# Designing a minibinder for a Cetobacterium protein

The target is a succinylglutamate desuccinylase/aspartoacylase family protein from an unclassified Cetobacterium, possibly a single domain of it.

Target sequence: MGNEWNRIRAEKGGYVENKVQIMDKVKKGDILFVQYDAFGKKIKEYITDNDGVVASIKDYPYSEPGDSLGRVIYTNNK

Starting binder sequence: SEEEVANKALNAFLDALGVREEYKDDPKLRKVALEKYIKLEALFDKLDEVEEKKEKGELSEEEVKRRYEKLHKKVFKLLRELKKAIEEAKKNN

Folding the sequences together gives this model.
Amino acid sequence: MGNEWNRIRAEKGGYVENKVQIMDKVKKGDILFVQYDAFGKKIKEYITDNDGVVASIKDYPYSEPGDSLGRVIYTNNK
Amino acid sequence: SEEEVANKALNAFLDALGVREEYKDDPKLRKVALEKYIKLEALFDKLDEVEEKKEKGELSEEEVKRRYEKLHKKVFKLLRELKKAIEEAKKNN
């Protein structure tokens, strides 16, 4: 268990709303984060590519491109 | 200040764990959360080091898998301990 994982990085700058909590079990395709521009317009949704457990979430709601938003440890549900 | 920054980081961590305002200030919970936060950050740093070595071709696929499994087990242990502390805080408030 836990031999694969993904770090989700911001592709854009802006305010990030977390849709999950640390320790949440997530399924492939679940939305983890939603990002907004300075005018409150949704500009990006970040999803998990595999089933897993949320292991970390960024400690500040504003992000720049490249910032780590969080980690998902995959559970190998094949 | 450093204390003010650290308190904001701990509060953000508790928010990310789903800890509600009713028990967010529980001193036993905050002590455990701070201790585990520090340990989790150290584990994530080690995971970053493994990823860096993997990208440089310095580790075999088997060694990468072994190191990930070991570090992820430690992460899950800390998360389970956090879950227990949260449940105790809920019962006491």

All structures and binding outcomes here are computed predictions rather than measurements.

## Helix 3 and the loop after helix 1

Problem: What does F76→V, in the binder's helix 3, do to the starting design?

Solution: The modelled interaction gets much weaker. F76 rests against the target's M1, V53 and I73, whereas the valine mutant cannot be placed reliably. Valine is probably too short to span this nonpolar patch.

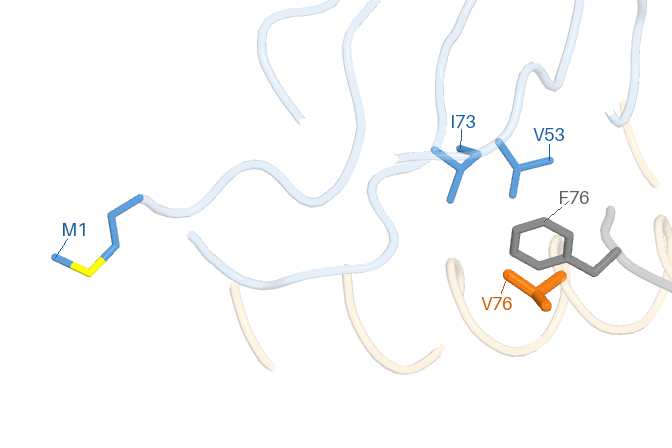
F76→V beside target M1, V53 and I73, with the old side chain gray, the new one orange and target residues blue. Only one of the repeated predictions is pictured each time, with dashes for its possible hydrogen bonds; a bond that most other predictions lack is treated as absent in the text.

Problem: How does V75→P, one position earlier in that helix, fare?

Solution: It comes out far behind in the prediction. V75 lies against the target's I73, but with proline no dependable binding arrangement emerges. Proline lacks the backbone NH that a helix needs, so it may distort the binder as well as disturb this hydrophobic contact.

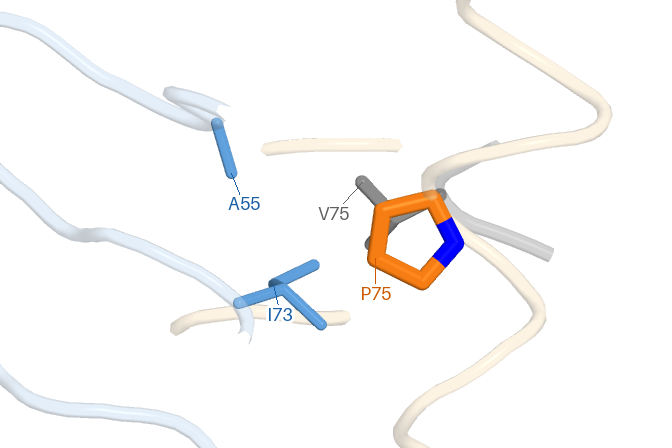
V75→P with target A55 and I73.

Problem: What follows from G18→Q, in the binder loop after helix 1?

Solution: The mutant is expected to be a much weaker binder, and its position on the target is uncertain. G18 only grazes the target's Q21, so contacts do not explain the result. The turn may need a backbone shape that glycine adopts more easily than glutamine.

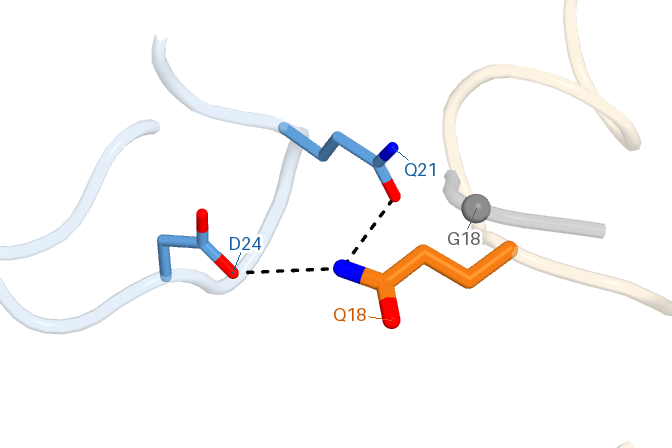
G18→Q near target Q21 and D24.

Problem: E69→R reverses a charge on the binder's helix 3. What is the effect?

Solution: Predicted binding is essentially unchanged, and the starting design is kept. Glutamate and arginine both lean on the target's N3. That residue is polar but uncharged, which may explain why either charge serves.

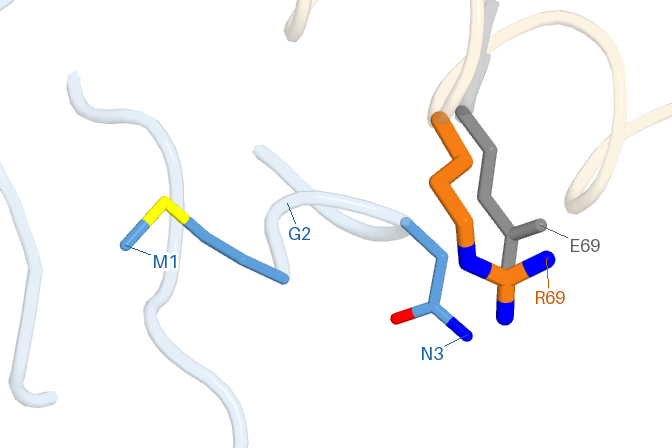
E69→R with target M1, G2 and N3.

Problem: How does V75→G, in helix 3, compare with the starting design?

Solution: It is predicted to destabilize the complex greatly, leaving no trustworthy binding mode. Glycine has no side chain to replace valine's contact with the target's I73. Like proline, it also suits helices poorly, so lost packing and a disturbed helix are both plausible causes.

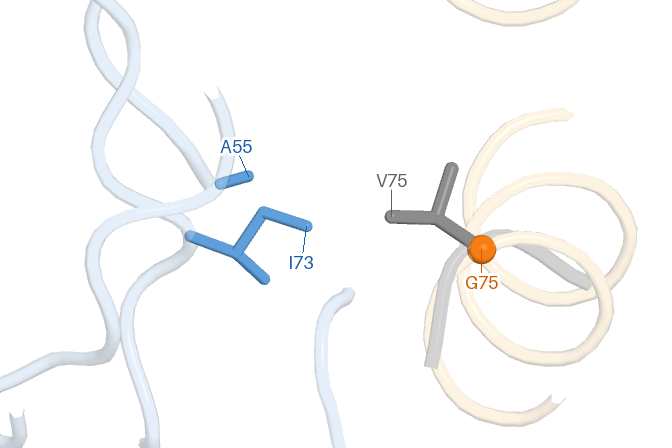
V75→G, laid onto the earlier design's pose, with target A55 and I73.

## Around the target's N-terminal segment

Problem: What happens with E51→V, in the binder's helix 2?

Solution: The mutant is predicted to bind far more weakly. E51 sits against the target's W5, while the valine version finds no convincing fit. A polar group may matter beside this tryptophan, or valine's branching close to the backbone may sit badly in the helix.

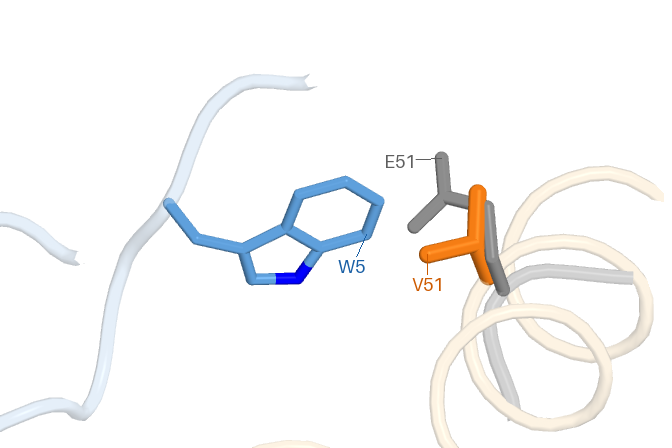
E51→V, laid onto the earlier design's pose, with target W5.

Problem: K65→R exchanges one basic residue for another in helix 3. What results?

Solution: It comes out level in the prediction and is not kept. Both side chains merely brush the target's N3. The binder's H72 picks up a contact with N3, to no evident benefit.

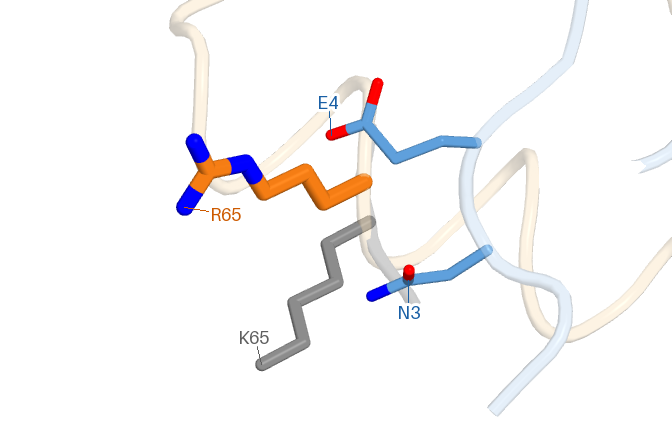
K65→R near target N3 and E4.

Problem: What does H72→I, farther along helix 3, do?

Solution: The modelled interaction gets stronger, making this the best design so far. H72 hydrogen-bonds to the backbone of the target's G2 and touches its E4, W5 and I73. Isoleucine gives up that bond and the E4 contact, keeps W5 and I73, and adds N3. A nonpolar fit against W5 and I73 seems to be worth more than the hydrogen bond.

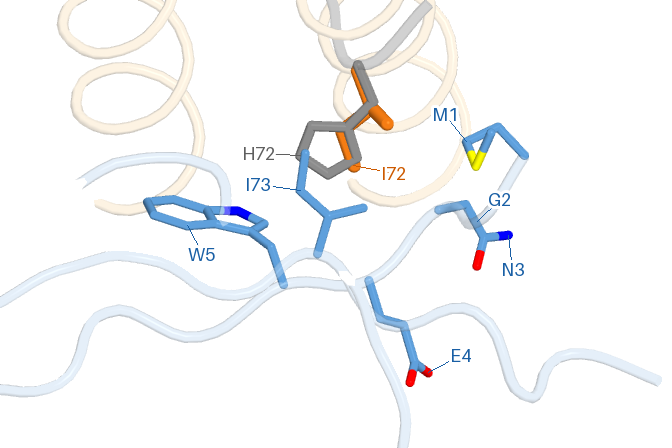
H72→I among target M1, G2, N3, E4, W5 and I73.

Problem: With I72 now in the binder, how does K65→R fare?

Solution: The expected binding strength stays about the same, so K65 remains. Either residue again only skims the target's N3, apparently too lightly for the choice to matter.

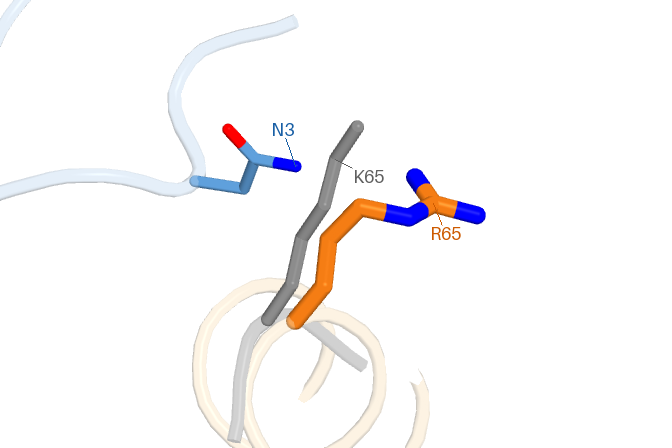
K65→R near target N3.

Problem: E51→D shortens an acidic side chain in helix 2. How does it compare with the best design so far?

Solution: The prediction puts them about even, and E51 stays. In this background glutamate hardly reaches the target's W5. Aspartate both contacts and hydrogen-bonds to it, and the binder's Y68 gains a contact with target N3, yet no advantage follows. Together with the valine result, this suggests that the position suits an acidic residue of either length.

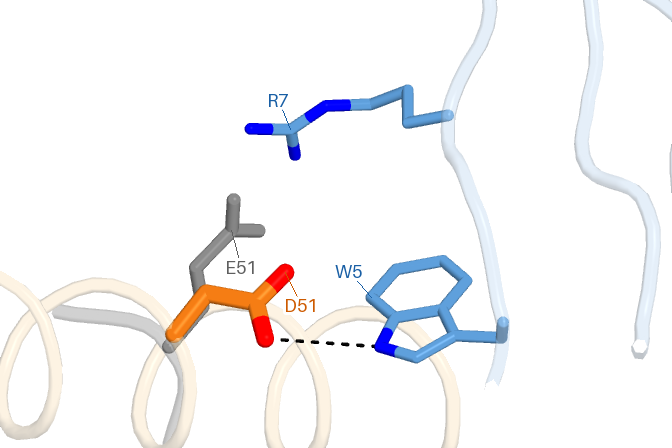
E51→D with target W5 and R7.

## The surface around target I22, V53 and A55

Problem: What is the effect of F76→W in the binder's helix 3?

Solution: The mutant is predicted to bind about as tightly as before and is not carried forward. Tryptophan still covers the target's V53 and I73, trading the M1 contact for a hydrogen bond to the G2 backbone. Binder D48 also gains packing against target R7, and binder L79 against target A55. Either large aromatic side chain appears to fill space that valine cannot.

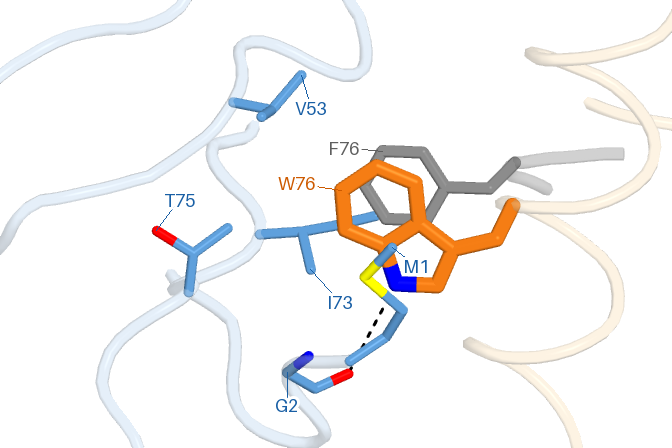
F76→W with target M1, G2, V53, I73 and T75.

Problem: How does A16→Y, in the binder's helix 1, turn out?

Solution: It falls far behind in the prediction, with no reliable placement on the target. A16 nestles against the target's I22 and I57, and its backbone hydrogen-bonds to that of I22. A broad, rigid ring may be unable to fit without disrupting this close approach.

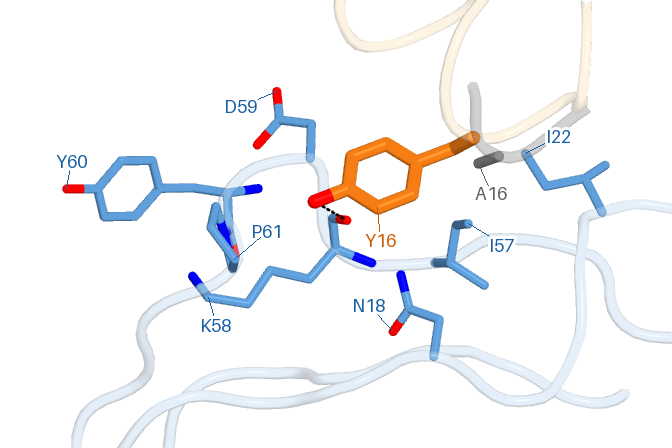
A16→Y with target residues including I22, I57, K58 and D59.

Problem: What does L79→F, in helix 3, do to the best design so far?

Solution: It is predicted to stabilize the complex and is carried forward alongside I72. Leucine contacts the target's M23, whereas phenylalanine also reaches I22 and A55. The binder's L82 now meets M23 too, although binder Y37 loses its hydrogen bond to target D59. Wider coverage of this hydrophobic surface probably outweighs that loss.

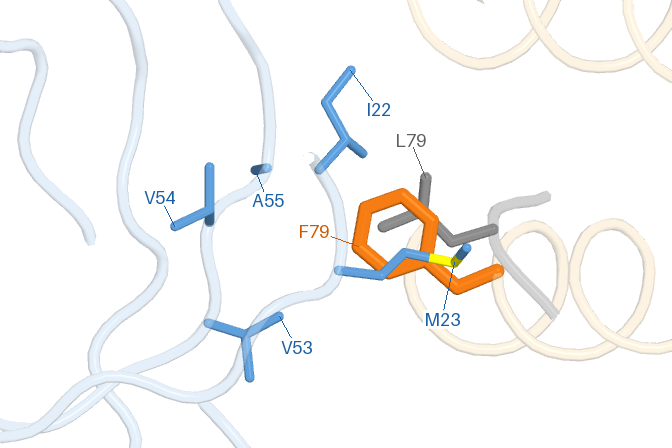
L79→F with target I22, M23, V53, V54 and A55.

## The flanks at target W5, D59 and N3

Problem: L47→V trims a nonpolar side chain in helix 2. What follows?

Solution: The modelled interaction holds steady, and L47 is retained. Both residues touch the target's W5. In the mutant, binder I72 and V75 also gain contacts with W5, and binder E69 with target N3. These small adjustments may offset the shorter side chain.

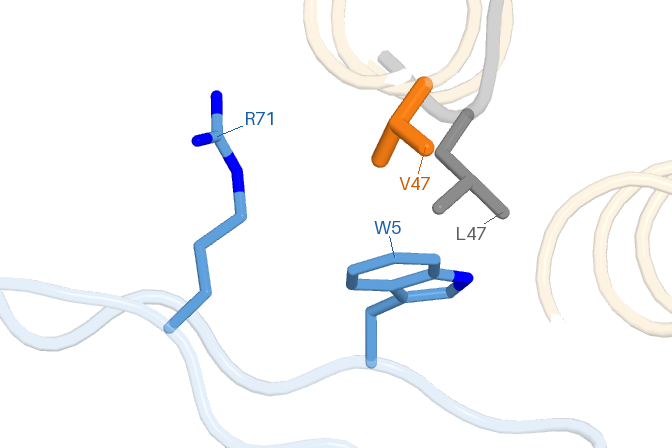
L47→V with target W5 and R71.

Problem: How does A16→R, in helix 1, compare with the best design so far?

Solution: The mutant is expected to be a stronger binder and takes over as the best design so far. Arginine preserves the backbone hydrogen bond to the target's I22 and the packing against I22 and I57, and it extends to D59. Unlike tyrosine's ring, its slender, flexible chain can probably thread through the available space. Its positive charge may also suit the acidic D59, though no salt bridge is seen.

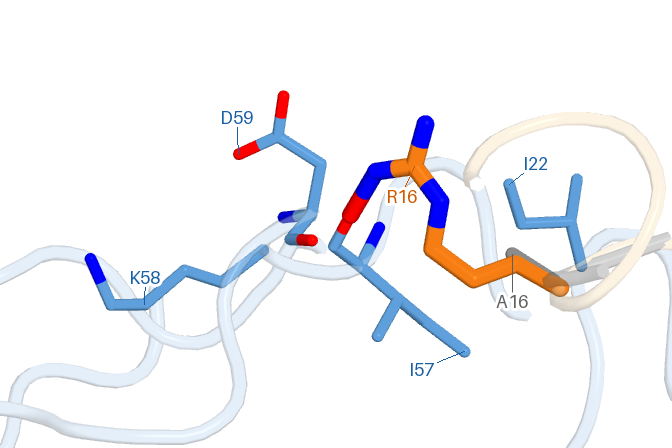
A16→R with target I22, I57, K58 and D59.

Problem: What does Y37→H, in the binder's helix 2, change?

Solution: Predicted binding hardly moves, so Y37 stays. By now tyrosine has only a glancing contact with the target's D59, and histidine makes no consistent contact with the target. With the original hydrogen bond already gone, there is seemingly little to lose.

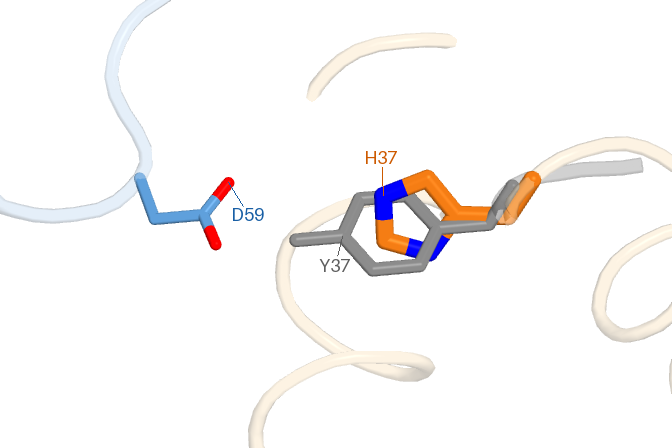
Y37→H near target D59.

Problem: E69→A removes a charge from helix 3. What is the outcome?

Solution: The mutant comes out roughly even in the prediction and is not adopted. Glutamate and alanine both just graze the target's G2 and N3, and an added contact between binder F79 and target V53 brings no clear gain. As the arginine result also suggests, charge seems unimportant here.

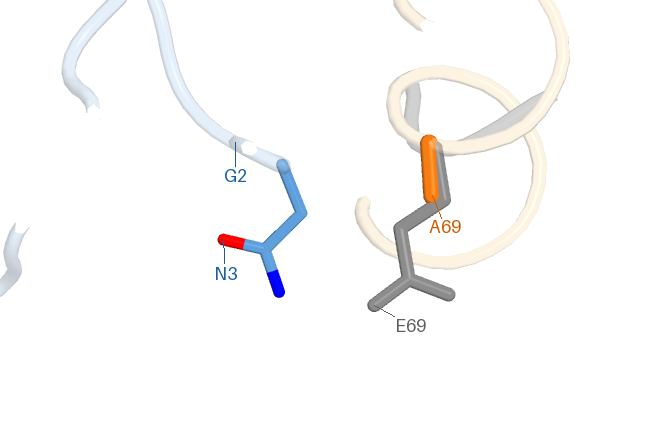
E69→A near target G2 and N3.

## What the target wants from a binder

The best design overall carries H72→I, L79→F and A16→R. It is predicted to bind far more tightly than the starting design, and its interface is modelled with confidence.

Final binder sequence: SEEEVANKALNAFLDRLGVREEYKDDPKLRKVALEKYIKLEALFDKLDEVEEKKEKGELSEEEVKRRYEKLIKKVFKLFRELKKAIEEAKKNN

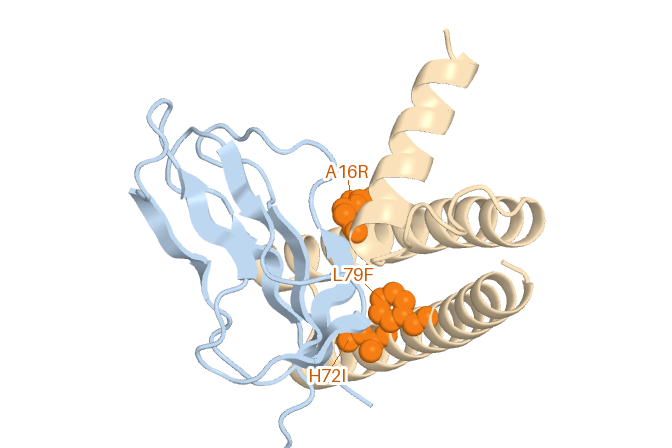
The whole final complex, with the target pale blue, the binder pale orange and side chains that differ from the start as orange spheres.

The predictions favor a hydrophobic face on the binder's helix 3. Position 72 does better with isoleucine than histidine beside target I73, and position 75 does best with valine against the same residue. Position 76 wants a large aromatic over target V53 and I73, while phenylalanine at 79 spans target I22, M23 and A55.

On helix 1, the predictions favor arginine at 16, which keeps the backbone hydrogen bond to target I22 while reaching D59. On helix 2, either acidic residue works at 51, and leucine or valine at 47, both beside target W5. Binder F44 lies against target A55, S56 and R71, and binder D48 forms salt bridges with target R7 and R71, but neither position is varied, so their importance is untested. Binder positions 37, 65 and 69 tolerate the substitutions tried.

The predictions argue against valine at binder positions 51 or 76, proline or glycine at 75, tyrosine at 16, and glutamine in place of the loop glycine at 18. New hydrogen bonds alone bring no predicted gain here; the gains accompany nonpolar packing or a longer reach across the target, with the binder's helices and turn preserved.